Engineer: The target is a polyketide cyclase / dehydrase and lipid transport protein: MHLPCVPRRLYCPCVPHLRPPADELEVTIRCQADPGLSVRLHSRHFPDEYGVGFSVEARADGLRAELPGVAVWVWDDAWLPDFIAQLAADHQGWTEERRWQTNHLAVRAVFHSRGHVALTWHLRPWVSRSDTWRASITTWLDAGQQMSRLAADLREFLPKP

The starting nanobody is: EVQLVESGGGVVQPGGSLRLSCAASGFIDSIEPSYWYRQAAGIERELIASISSGDKTHYVDSVKGRFTISRDNSENTMYLQMNSLRAEDTGLYYCASLIQDANTPLLEIKKYWGQGTLVTVSS

Folding the sequences together gives this model.
Amino acid sequence: MHLPCVPRRLYCPCVPHLRPPADELEVTIRCQADPGLSVRLHSRHFPDEYGVGFSVEARADGLRAELPGVAVWVWDDAWLPDFIAQLAADHQGWTEERRWQTNHLAVRAVFHSRGHVALTWHLRPWVSRSDTWRASITTWLDAGQQMSRLAADLREFLPKP
Amino acid sequence: EVQLVESGGGVVQPGGSLRLSCAASGFIDSIEPSYWYRQAAGIERELIASISSGDKTHYVDSVKGRFTISRDNSENTMYLQMNSLRAEDTGLYYCASLIQDANTPLLEIKKYWGQGTLVTVSS
Repeated sequence: MHLPCVPRRLYCPCVPHLRPPADELEVTIRCQADPGLSVRLHSRHFPDEYGVGFSVEARADGLRAELPGVAVWVWDDAWLPDFIAQLAADHQGWTEERRWQTNHLAVRAVFHSRGHVALTWHLRPWVSRSDTWRASITTWLDAGQQMSRLAADLREFLPKP
Repeated sequence: EVQLVESGGGVVQPGGSLRLSCAASGFIDSIEPSYWYRQAAGIERELIASISSGDKTHYVDSVKGRFTISRDNSENTMYLQMNSLRAEDTGLYYCASLIQDANTPLLEIKKYWGQGTLVTVSS
């Protein structure tokens, strides 16, 4: 595997990837220099015309977490692809943390110098069970190009109803 | 098995109030967005109110300001408070919820429906 660019020692660039298998779409954000670091959205399903369900898998060294049944509802304040698209449009930067969340998944975004976006994916179990764990993983993307690619991949995975 | 049961329907005069309840039972991992639908005679079932897991609500124009959806997650129960009832509110009222059934092999979220409770608004 070839790493095309390493502008900083503490930065591991991640690339979004849309995978359209024959019967199921998925979106993966994978670190090019560390294939064990990834976030994957998969197992999309449509329980009705207002909501979309899917699973999120987070992997890193020493961490493997998967949370099925993440749901996005059309009347939530922000649709996840729209949230990511807004971040991508602000490729010149912003100064405070931006947030998107559902019951089981939250995404927090911080813009860093030199046009790098840190997306932190927070996973938590269903509320109806005792909350026994929480997990989070941070993926770094280049502002503009990689954020725009992620927004496009997510829009295909989570189309507006 | 997961079941939704409505209650609280009845006969009421115009201008009156009713409170509908929808109780969920079974092995439930979570209750996500929940809905109230109504069906008048000869008309398709229509969504009238909904509430998300984060307690965000949505109402159709014909019930805004008169109906209030709410939820008690500790009892797996949702409610529809109906005030200022009109003759046109007569119909069967159904609850529905997106529920993750703990016994489902893939833990997918499915939409479950109640059997309906009748509301009649007449003078």

How does it sit?

Analyst: All structures and outcomes here are model predictions, with no experiment behind them. Numbering runs sequentially along each chain. Binder P33, L47, S50, S52 and H58 cover an aromatic patch formed by target Y50, W73 and W75. Binder Y35 hydrogen-bonds to target D48 and W73, while binder K111 and K56 form salt bridges with target D48 and D77, respectively.

Engineer: Is binding gained or reduced with E32T and Y35W in CDR1?

Analyst: Sharply reduced, in the prediction, so both are dropped. Binder E32 has a hydrogen bond to target N103, and binder Y35 lies against target Y50 besides making its own bonds. The variant cannot be placed reliably. Tryptophan's bulk and missing hydroxyl may be responsible, but neither change is isolated.

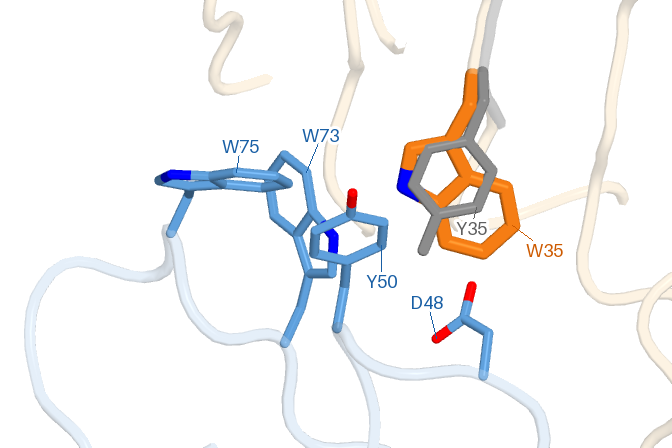
Y35W laid onto the earlier pose near target D48, Y50, W73 and W75, with the old side chain gray, the new orange and target residues blue. Each close-up shows one of several predicted models, with close polar atoms joined by dashes; the text counts only contacts that most of the models share.

Engineer: If the working design acquires L106F in CDR3, which way does binding move?

Analyst: Probably nowhere; the prediction stays flat, and leucine remains. Either side chain only grazes target P68, so the ring seems to have little to grip.

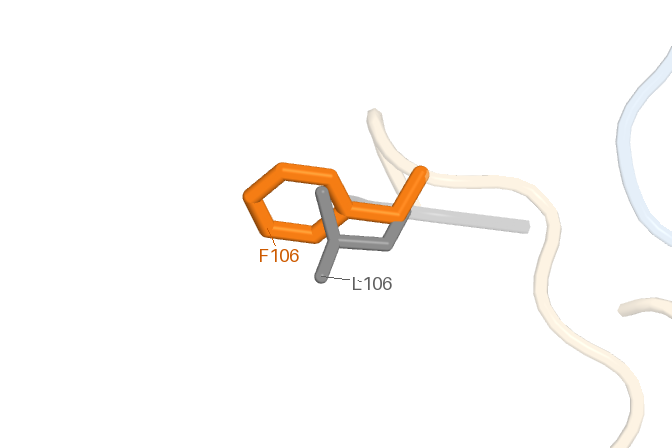
L106F, with no target residue near enough to draw.

Engineer: Would E32Y, together with S52M in CDR2, make binding worse or better?

Analyst: Worse, as modelled, so neither is kept. Binder position 32 trades its hydrogen bond with target N103 for one with H104. Methionine meets target W73 as serine does, but binder S50 loses that ring. The larger residues may crowd the patch.

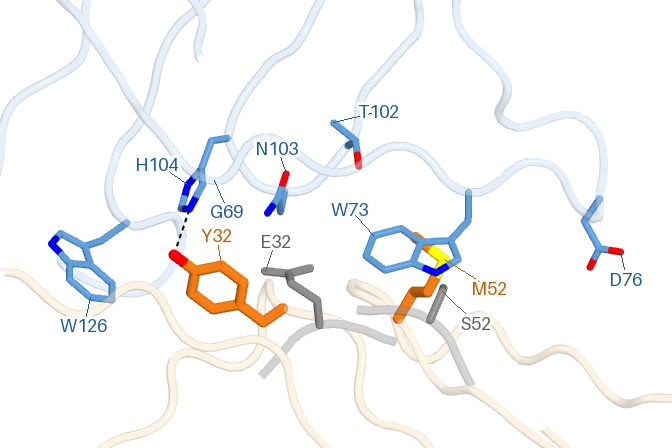
E32Y and S52M near target W73, N103 and H104.

Engineer: Is binding gained or reduced with S52V alone?

Analyst: Predicted binding is reduced, and serine stays. The contact moves from target W73 to W75, binder S50 again loses target W73, and binder L98 loses target D48. Both rounds suggest that a small polar side chain suits binder position 52.

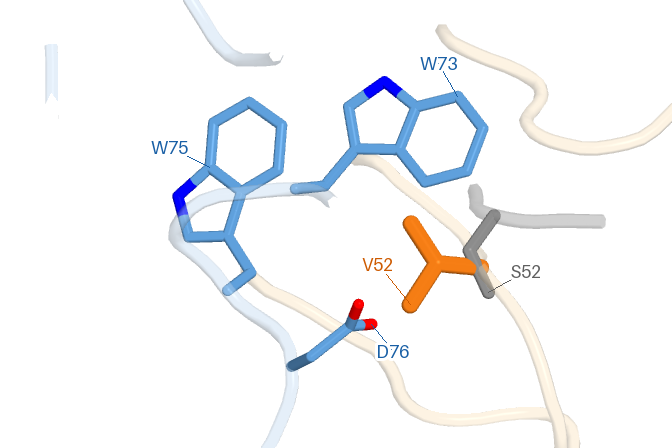
S52V near target W73, W75 and D76.

Engineer: Suppose the working design takes on Y35K and L107K. Where does binding go?

Analyst: Steeply downward, by the prediction, and both are discarded. Binder Y35 bonds to target D48 and W73, and binder L107, in CDR3, rests on target P68; with the lysines, no dependable pose emerges. Lysine could in principle pair with target D48, but it lacks a ring for the neighbouring aromatics. That may be the cost, though either change could contribute.

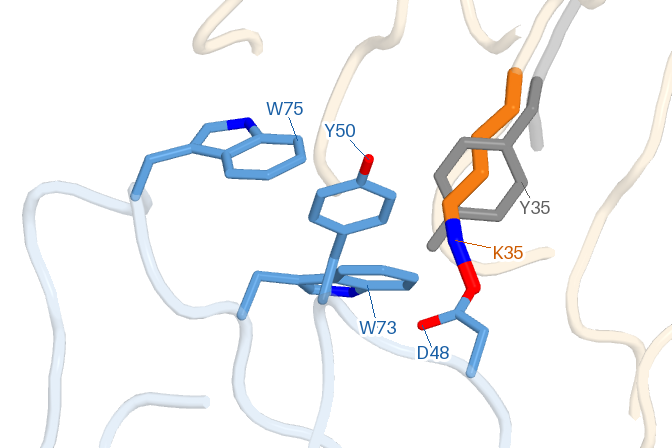
Y35K near target D48, Y50, W73 and W75.

Engineer: Would K56R in CDR2 make it a worse binder or a better one?

Analyst: Neither, as computed, so lysine remains. Both form a salt bridge with target D77, although arginine does not pack against it as lysine does. Presenting the same charge differently apparently adds nothing.

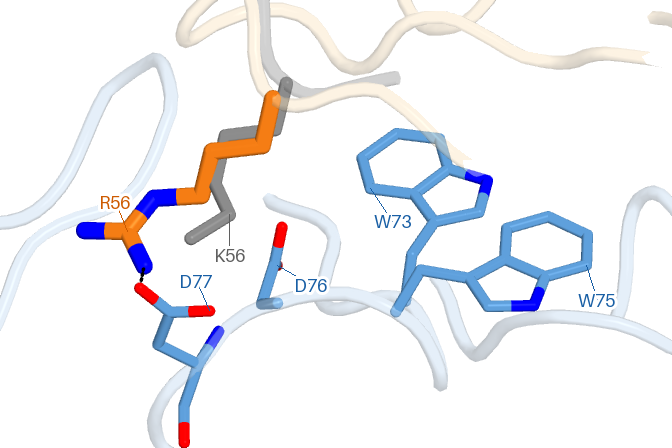
K56R near target W73, W75, D76 and D77.

Engineer: Do L98Y and Q100E in CDR3 raise binding or reduce it?

Analyst: Predicted binding is about unchanged, and neither is adopted. Tyrosine keeps leucine's contacts with target P47 and D48, adds hydrogen bonds to both and reaches W73. Binder position 100 swaps its bond to target W126 for bonds to N103 and H104. Meanwhile, binder S50 and S52 lose target W73, so gains and losses may cancel.

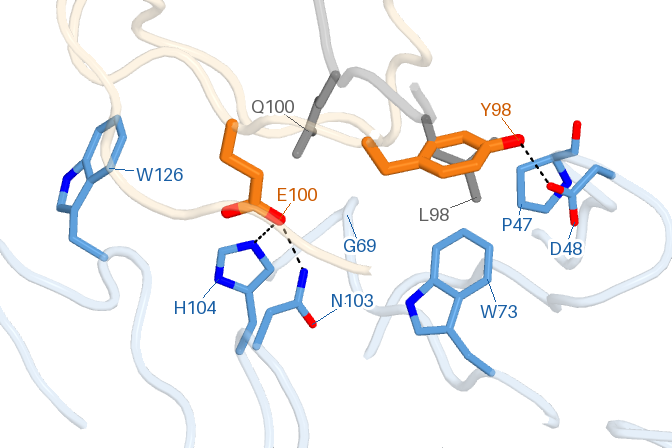
L98Y and Q100E near target P47, D48, W73, N103, H104 and W126.

Engineer: With P33V in CDR1 and L107G in CDR3, which direction would binding move?

Analyst: Upward, the prediction says, and both enter the working design. Valine sits against target W73 as proline does. Glycine gives up leucine's packing, merely brushing target P68 and G69. The contacts don't explain the gain; removing a proline and adding a glycine might let the loops settle more comfortably.

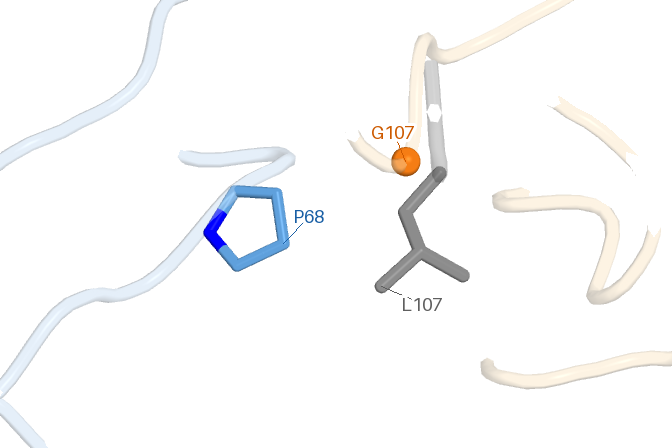
L107G near target P68.

Engineer: Would Y35W with K111Y leave binding worse or better?

Analyst: Far worse, as modelled, so both are rejected. In the working design, binder Y35 hydrogen-bonds to target D48 and lies against Y50 and W75, while binder K111, in CDR3, forms a salt bridge with that same aspartate. The variant has no trustworthy placement, perhaps because both polar partners of target D48 are replaced at once.

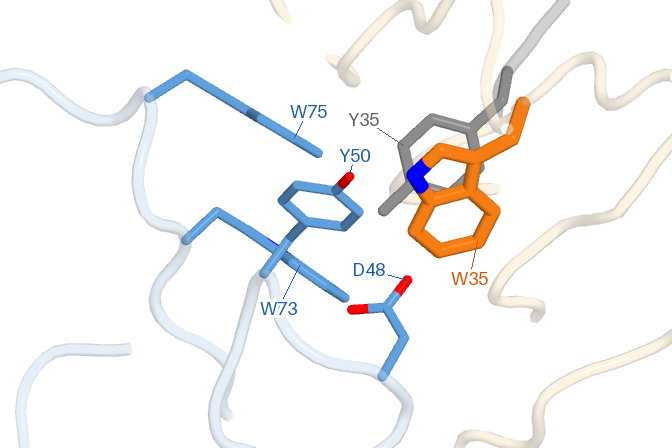
Y35W near target D48, Y50, W73 and W75.

Engineer: Is binding gained or lost with L106P and I109L in CDR3?

Analyst: The prediction is a loss, and the working design stands. At binder position 109, leucine preserves the backbone bond to target H45 and the packing against P47 and G69. Proline at 106 loses the faint contacts with target S55 and P68, and binder H58 loses its bond to target W75. Proline may constrain the loop awkwardly, but its effect isn't isolated.

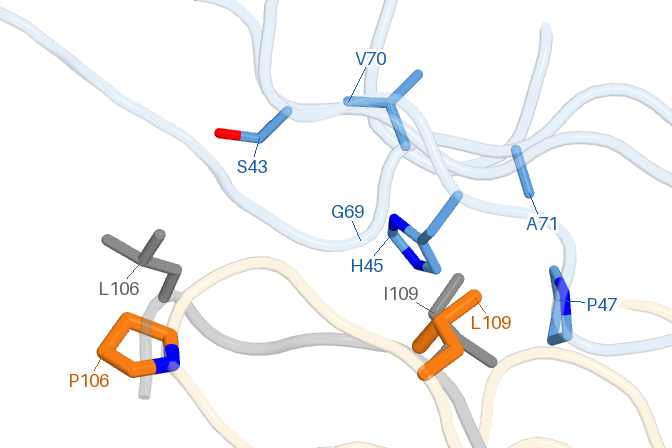
I109L and L106P with target H45, P47 and G69.

Engineer: If the working design acquires L98P, where does binding head?

Analyst: It is expected to stay level, so proline isn't taken up. It retains leucine's contacts with target P47 and W73 but loses D48. Binder V33 gains target W75 as binder H58 loses its bond to that residue, which may amount to an even trade.

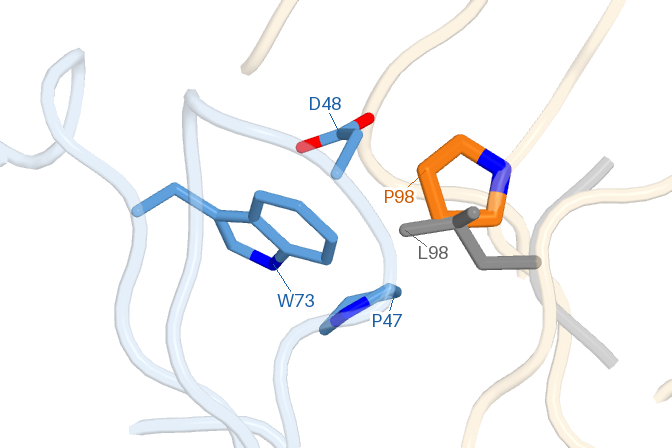
L98P near target P47, D48 and W73.

Engineer: And would L98H make binding worse or better?

Analyst: Better, as predicted, and histidine is carried forward. Like leucine, it meets target P47, D48 and W73, and a compact polar ring plausibly suits a spot between an acid and an aromatic. The pose also shifts. Binder D29, in CDR1, gains packing against target V127 and hydrogen bonds to the backbone of V127 and S128, while binder I109 lets go of target H45 and P47. Some of the benefit may therefore arise away from the change itself.

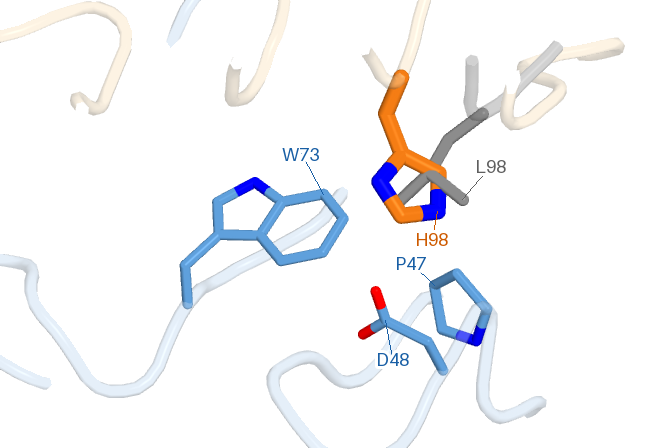
L98H near target P47, D48 and W73.

Engineer: Is binding gained or reduced with I31Q in CDR1 and S53L in CDR2?

Analyst: Reduced, in the model, so neither stays. Binder position 31 loses its backbone bond to target N103. Serine at binder position 53 only skims target N103, and leucine does no more than skim Q101, T102 and N103. Binder D29 also loses bonds to target S128 and R129, suggesting that CDR1 is loosened for little return.

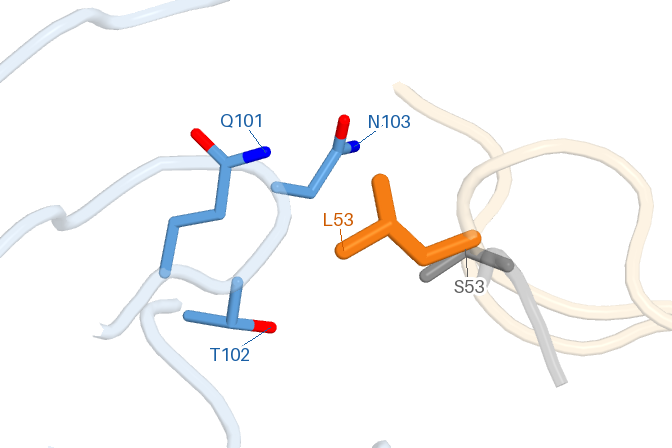
S53L near target Q101, T102 and N103.

Engineer: Suppose K56S is combined with T104S in CDR3. Which way does binding move?

Analyst: Upward, as computed, and both join the working design. Binder position 56 exchanges its salt bridge and packing with target D77 for a hydrogen bond. Binder position 104 hardly reaches target W126 with either side chain. A short serine may be cheaper to hold in place than a flexible lysine, but the credit belongs to the pair.

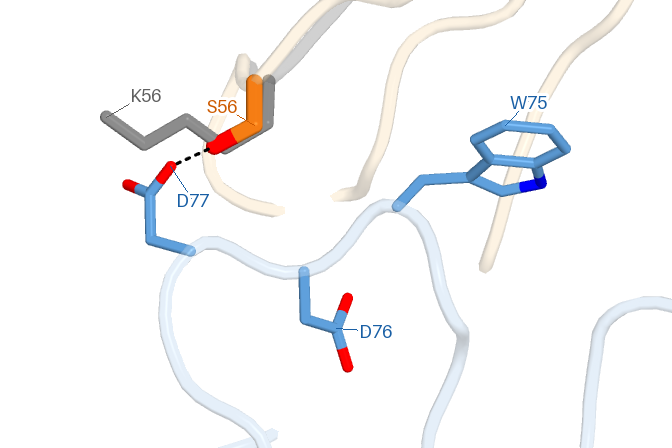
K56S near target W75, D76 and D77.

Engineer: Would D29V and V33W in CDR1 make it bind worse or better?

Analyst: Worse, by the prediction, so both are dropped. Binder D29 hydrogen-bonds to the backbone of target V127, S128 and R129, whereas valine only brushes W126 and R129. Tryptophan at binder position 33 still meets target W73 and W75, but the pose shifts. New bonds to target N103 and H104 apparently fail to make up for those lost.

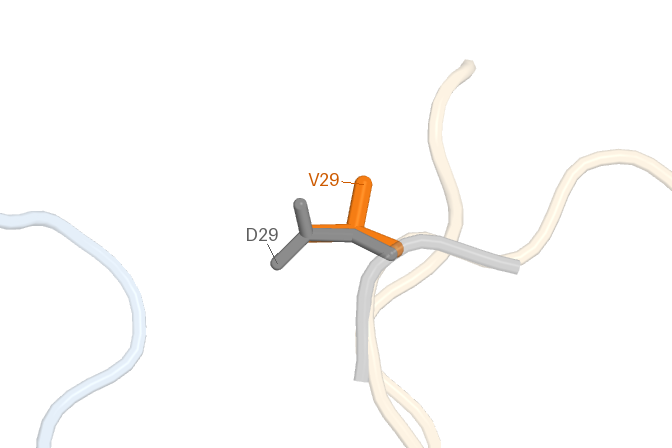
D29V with the old binder laid onto the new pose, and no target residue close enough to draw.

Engineer: Which design comes out best overall?

Analyst: The one carrying P33V, K56S, L98H, T104S and L107G. It is predicted to bind far better than the start, with a confidently modelled interface. Its sequence is: EVQLVESGGGVVQPGGSLRLSCAASGFIDSIEVSYWYRQAAGIERELIASISSGDSTHYVDSVKGRFTISRDNSENTMYLQMNSLRAEDTGLYYCASHIQDANSPLGEIKKYWGQGTLVTVSS

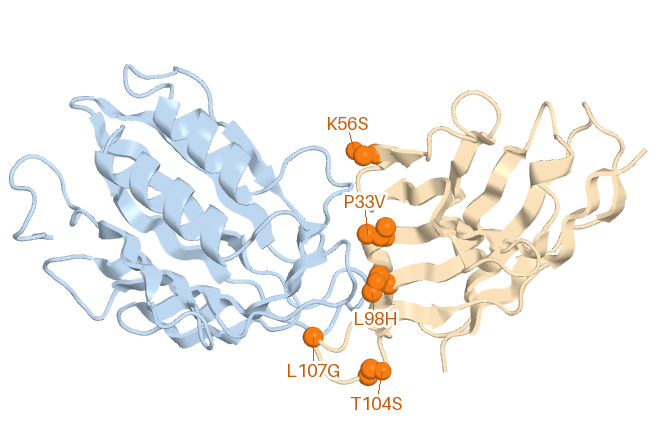
The final complex, with the target pale blue, the binder pale orange and side chains that differ from the start as orange spheres.

Engineer: What does this target want from a binder?

Analyst: The predictions favor covering target Y50, W73 and W75 with hydrophobic binder V33 and L47, the rings of Y35, H58 and H98, and small serines at 50 and 52. Target D48 takes a hydroxyl from binder Y35 and a positive charge from K111, while a hydrogen bond from binder S56 seems enough for target D77. Binder D29 supplies acceptors for the target backbone from V127 to R129, and binder I31 and E32 hold target N103.

They disfavor larger hydrophobic residues at binder position 52 and changes that strip CDR1 of its hydrogen bonds. Above all, they argue for keeping binder Y35: every round that replaces it is predicted to be far worse, although each also carries a second change.